Variants of a minibinder against Pseudomonas DNA polymerase III subunit beta

The starting design is a 93-residue helical minibinder that lays its second and third helices against a sequence from Pseudomonas DNA polymerase III subunit beta. All structures and binding effects here are computed rather than measured, and may be mistaken.

Target: MKPSDAIRGKEGAIKRLVESYGFVSPQLFGSTVRGDDQEGSDLDILATIPSSKTGTISLFDIADLEDELQVLIGVPVDFNIGNNMPEHFWQEIESKMIEL

Starting design: SKKRAERKILDILKALFDYFKNDPGIRKILKKIMNQIMAMGTLEDMLEMVTTFKNRIIQDKNSGAMAPADANVIINSLQEIINILKAEIKAEQ

Modelled complex:
Amino acid sequence: MKPSDAIRGKEGAIKRLVESYGFVSPQLFGSTVRGDDQEGSDLDILATIPSSKTGTISLFDIADLEDELQVLIGVPVDFNIGNNMPEHFWQEIESKMIEL
Amino acid sequence: SKKRAERKILDILKALFDYFKNDPGIRKILKKIMNQIMAMGTLEDMLEMVTTFKNRIIQDKNSGAMAPADANVIINSLQEIINILKAEIKAEQ
Repeated sequence: MKPSDAIRGKEGAIKRLVESYGFVSPQLFGSTVRGDDQEGSDLDILATIPSSKTGTISLFDIADLEDELQVLIGVPVDFNIGNNMPEHFWQEIESKMIEL
Repeated sequence: SKKRAERKILDILKALFDYFKNDPGIRKILKKIMNQIMAMGTLEDMLEMVTTFKNRIIQDKNSGAMAPADANVIINSLQEIINILKAEIKAEQ
């Protein structure tokens, strides 16, 4: 099942799960948003660590979140921290995101 | 060149994967680091991403989420990658 089909009807649950880890503003990007996703594609999700949560979310927490998202959605997930992305990344993809 | 730097970086990352062959949690972290670094289109973006991951490993070491011995191995390897990227960027100026 391709990511765009797998997320249908689950957008609210995905948002709540991401937010339960302390992230804000979860967004989709990549092939799912462009409409060229295929079976076997990863679902690209990006969210922001608010300044009040800096230092409280570990890389192990992020790995756990990815595993939980994969169980919920049924496809592999690549979770990205928006605070950490280079400015050049934002220049290329900012207009091509869907906010959850 | 970016390809020359990538080959050196992949060698360092593969040695880390071997070092942590019996630690599935750390191996997931290393895979995320590798995938996100190697997806960057320029050496400068790669350098920024590696630096960011090094700082997050330091945070996890300081908070107690990662054992200091494990964190230090990863930090040292990420610093080696940073040094490679800086040298390659300078060579292209």

The binder's I26, I29, F53, I57 and M66 gather around two hydrophobic target residues, L59 and F60. Its K28 and K32 pair with acidic side chains, while M40, D45, E48, M49 and T52 cover the target's stretch from N84 to H88. Each variant is built on, and compared with, the best design so far, called the template.

The first substitution is F53→Y in helix 3, where phenylalanine rests against the target's L59. Predicted binding rises, and Y53 is kept. Tyrosine holds the same contact, and the binder's K32 now packs against target E66, though neither clearly explains the gain.

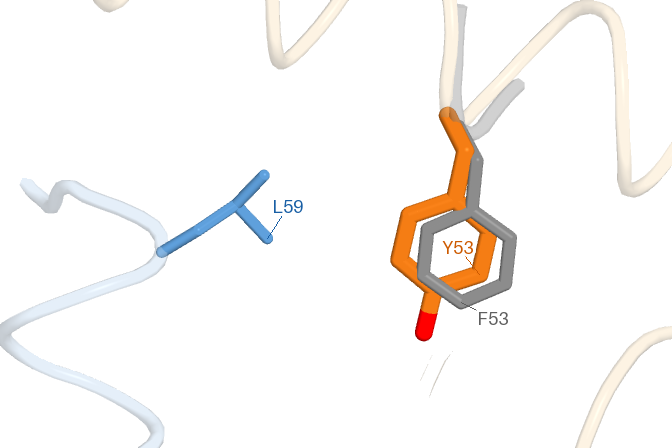
F53→Y beside target L59, with the old side chain in gray, the new one in orange and the target in blue. Dashes in these pictures mark polar contacts in a single prediction; only those that persist from model to model count as bonds in the text.

D45→L replaces a helix 3 aspartate that touches the target's P86 and hydrogen-bonds to its H88. The variant is expected to fall short of the template. Leucine still touches H88 but cannot hydrogen-bond to it, a likely cost, and contacts with target P86 and N84 also go.

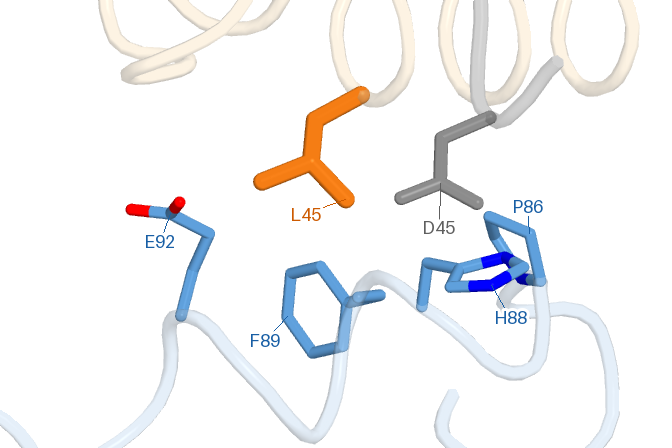
D45→L near target P86 and H88.

M66→V shortens a loop residue lying against the target's F60. Judged against the template, it weakens modelled binding. Valine still reaches F60, but may cover the ring less well than flexible methionine.

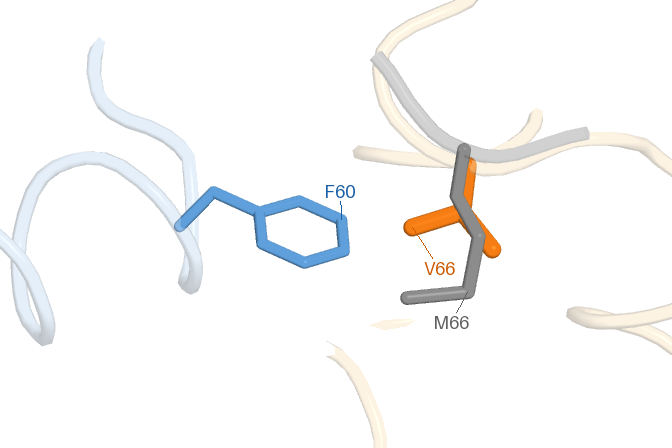
M66→V beside target F60.

I26→T/K28→R/D60→H alters three contacts: I26 with the target's F60, K28 with its D67, and D60 with its S58 and L59 backbone. Relative to the template, this makes a far poorer predicted binder. No reliable pose emerges. Losing the aspartate's backbone hydrogen bond could matter, but the three effects cannot be separated.

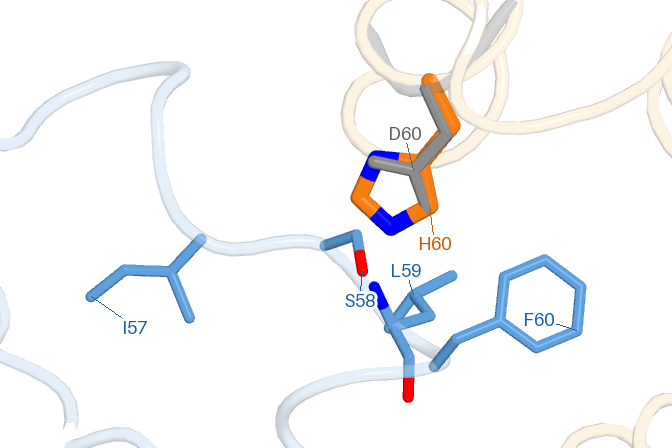
D60→H, laid onto the earlier design's pose, near target S58, L59 and F60.

K32→F/A65→L replaces a helix 2 lysine, which forms salt bridges with the target's E66 and D78 and hydrogen-bonds to its F79 backbone, and a loop alanine that grazes its S58 and F60. The computed verdict is reduced binding. F32 retains only packing against target I62, and L65 meets S58. The lysine's lost polar contacts are a plausible cause, although L65 may contribute.

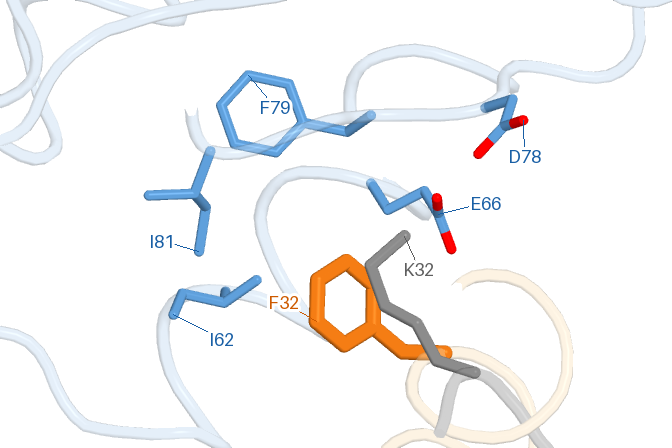
K32→F among target I62, E66, D78 and F79.

E48→H changes a helix 3 glutamate that leans on the target's P86. The prediction is favorable, and H48 joins the template. Histidine keeps that contact, packs against target N84 and hydrogen-bonds to its backbone. The bond, the ring or the removal of negative charge could each help.

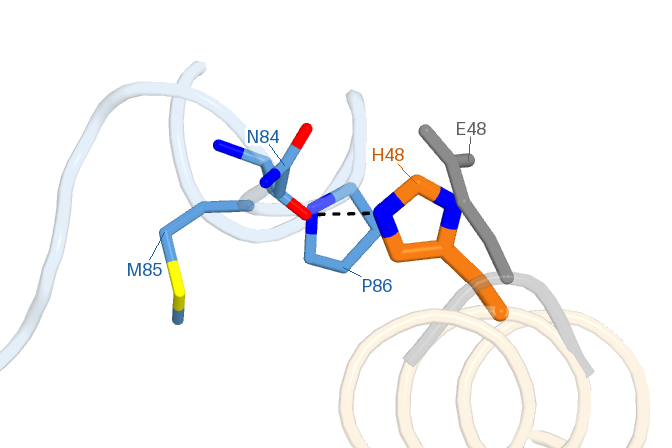
E48→H beside target N84, M85 and P86.

K32→Y/I57→V revisits the lysine bridging the target's E66 and D78, and trims a helix 3 residue touching its L59. Modelled binding rises, and both substitutions carry forward. Tyrosine gives up the salt bridges but keeps the packing on target I62 and E66 and the bond to the F79 backbone, which phenylalanine could not make. That suggests the bond matters more than the charge. Credit is uncertain, however: V57, still on L59, arrives too, and the binder's K28 and Y53 gain polar contacts with target D64 and N84, respectively.

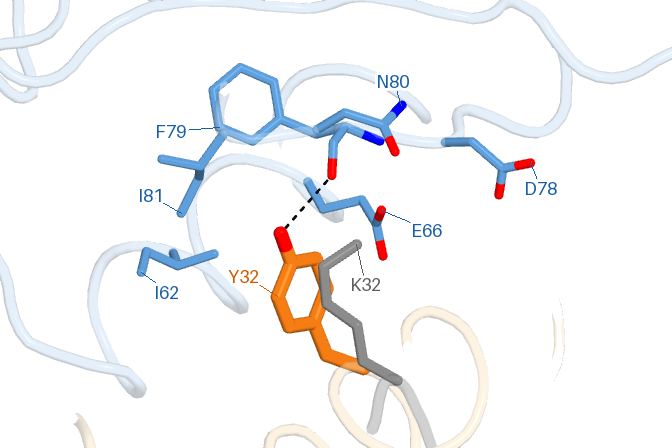
K32→Y among target I62, E66, D78 and F79.

H48→Y exchanges the histidine bonded to the target's N84 backbone for a larger ring. The variant is expected to roughly equal the template, so H48 stays. Tyrosine loses the bond but lies against target M85 and P86, so ring packing may be enough here.

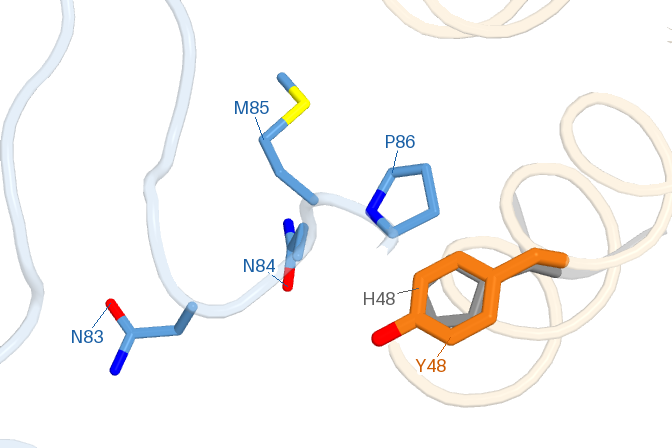
H48→Y beside target N84, M85 and P86.

D45→N removes the charge from the aspartate bonded to the target's H88 while preserving its shape. Against the template, predicted binding diminishes. Asparagine touches target P86 but, like leucine, loses the H88 bond, which points to a preference for a carboxylate.

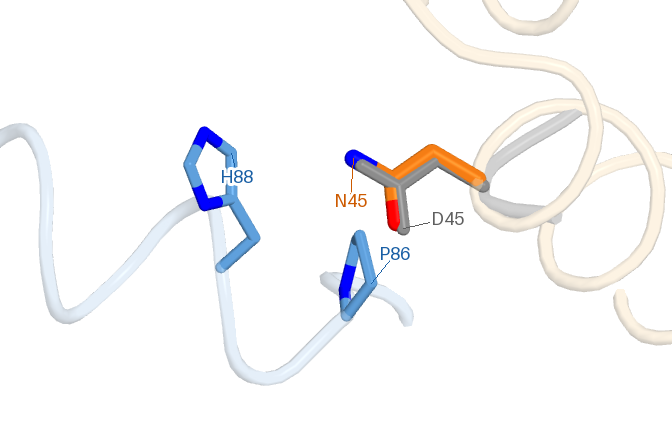
D45→N near target P86 and H88.

R56→A removes a long helix 3 side chain that hydrogen-bonds to the target's I57 backbone and touches its L59. This makes a better predicted binder, and A56 is adopted. Alanine still meets L59, and the binder's Q59 reaches target G55, while its M49 leaves target M85. Perhaps arginine's bulk or charge costs more beside this hydrophobic patch than its bond repays.

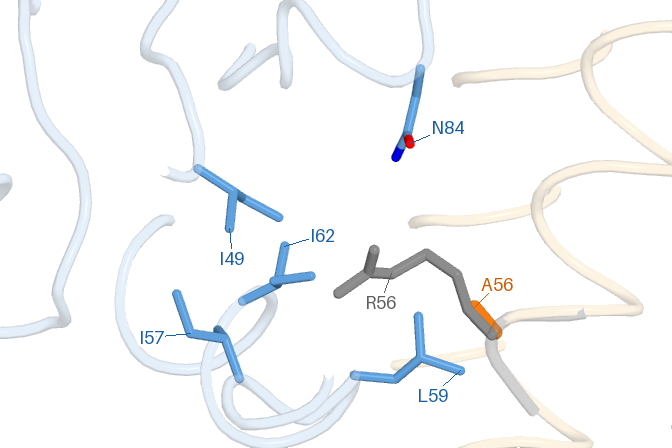
R56→A near target I57, L59 and I62.

L13→F/I29→V/A65→K combines a helix 1 position without lasting target contact, a helix 2 residue on the target's L59 and F60, and the alanine skimming its S58 and F60. The computed verdict is improved binding, and all three are kept. F13 remains off the interface and V29 holds both contacts, while K65 packs against S58 and hydrogen-bonds to the target backbone at G55 and T56. The binder's Q36 also regains a bond to the target's F79 backbone. The lysine's reach is an appealing explanation, but this variant does not isolate it.

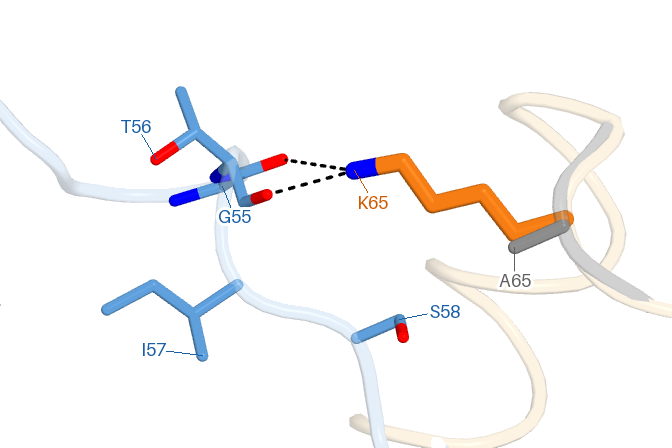
A65→K along the target loop from G55 to S58.

Q36→F replaces the helix 2 glutamine that hydrogen-bonds to the target's N80 and F79 backbone. It is predicted to be detrimental. Phenylalanine touches both residues but bonds to neither, and the binder's Y53 loses its bond to target N84. This strand appears to suit a polar partner.

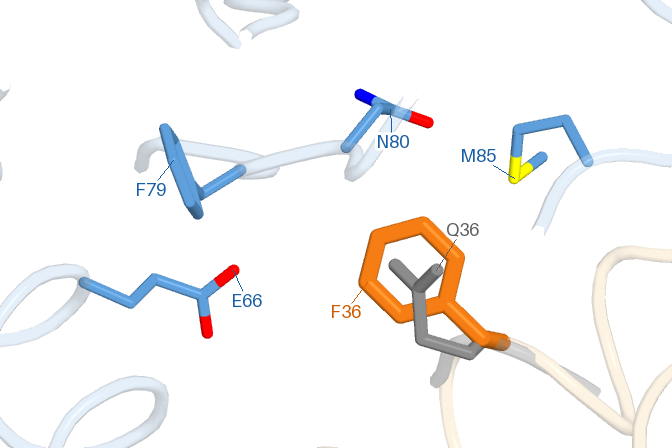
Q36→F beside target F79 and N80.

I26→L/K65→T changes a helix 2 contact with the target's F60 and the lysine bonded to its G55 and T56. Predicted binding stays about level, and the template stands. L26 still meets F60, while T65 trades the backbone bonds for contact with that ring. Either those bonds are dispensable or the new packing compensates.

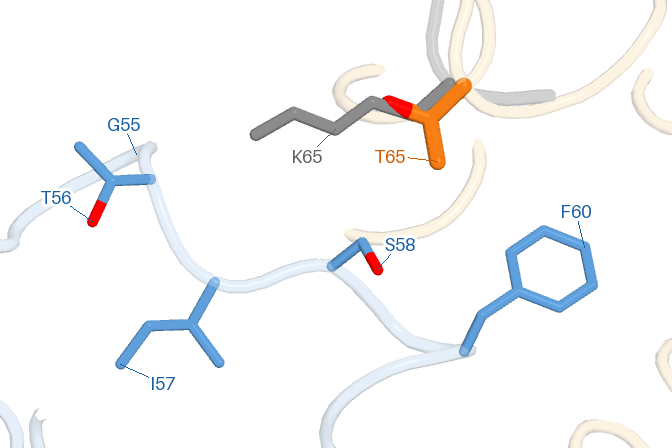
K65→T near target G55, T56, S58 and F60.

I26→N puts a polar side chain in place of the isoleucine against the target's F60. The variant is expected to about match the template, and is not kept. Asparagine maintains the contact. This tolerance hints that the earlier I26→T/K28→R/D60→H loss owes more to its other two substitutions.

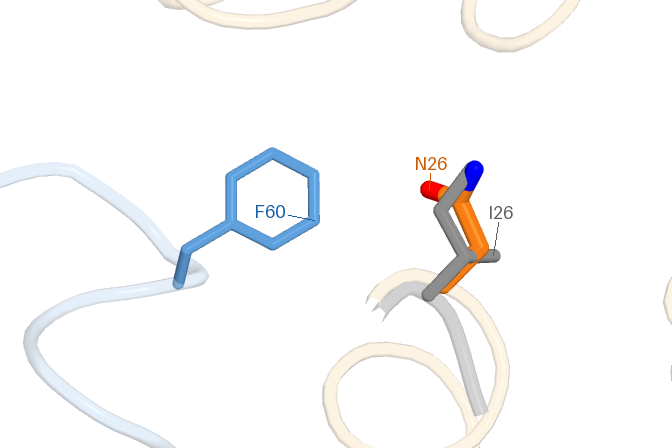
I26→N beside target F60.

G41→K/A87→K places lysines in a loop and in helix 4, at positions with no consistent target contact. The result is a roughly equivalent predicted binder, so neither is carried forward. Both lysines stay clear of the interface, which probably explains the indifference.

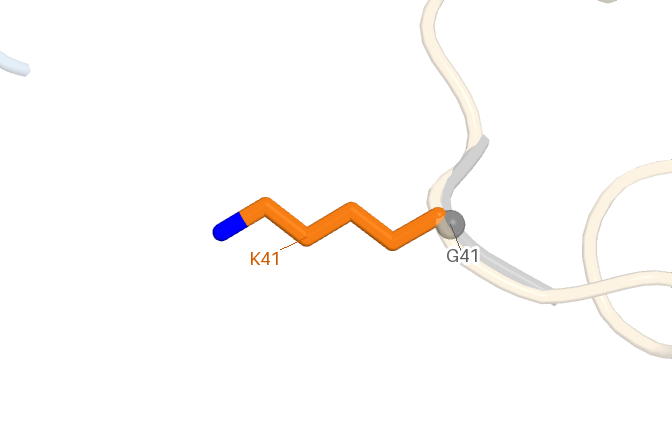
G41→K, with no target residue close enough to draw.

T52→I enlarges a helix 3 threonine resting on the target's N84. The computed verdict is essentially unchanged binding, and T52 stays. Isoleucine makes the same contact, suggesting that the hydroxyl contributes little.

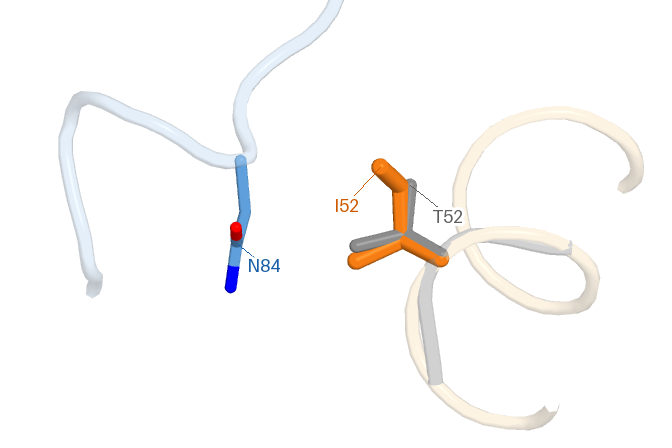
T52→I beside target N84.

The best design overall carries L13→F/I29→V/K32→Y/E48→H/F53→Y/R56→A/I57→V/A65→K and is predicted to bind far better than the start.

Final design: SKKRAERKILDIFKALFDYFKNDPGIRKVLKYIMNQIMAMGTLEDMLHMVTTYKNAVIQDKNSGKMAPADANVIINSLQEIINILKAEIKAEQ

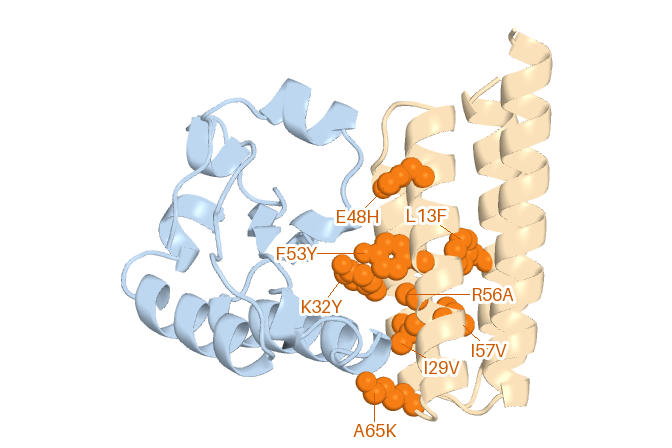
The final complex, with the target in pale blue, the binder in pale orange and side chains that differ from the start as orange spheres.

Against this target, the predictions favor hydrophobic cover for L59 and F60, supplied by binder positions 29, 53, 56, 57 and 66. Tyrosine is preferred to phenylalanine at 53, alanine to arginine at 56, and methionine to valine at 66. Around that patch they favor hydrogen bonds: from the binder's Y32 and Q36 to the target strand at F79 and N80, and from its D45 to target H88. A histidine or tyrosine ring at binder position 48 suits the target's P86.

Binder positions 26, 52 and 65 appear more forgiving. The changes to avoid are giving up the carboxylate at 45 and placing phenylalanine at 36 or, probably, 32. The binder's K28, facing target D64 and D67, and its D60, bonded to the target's L59 backbone, are prudent to keep, although neither is tested alone.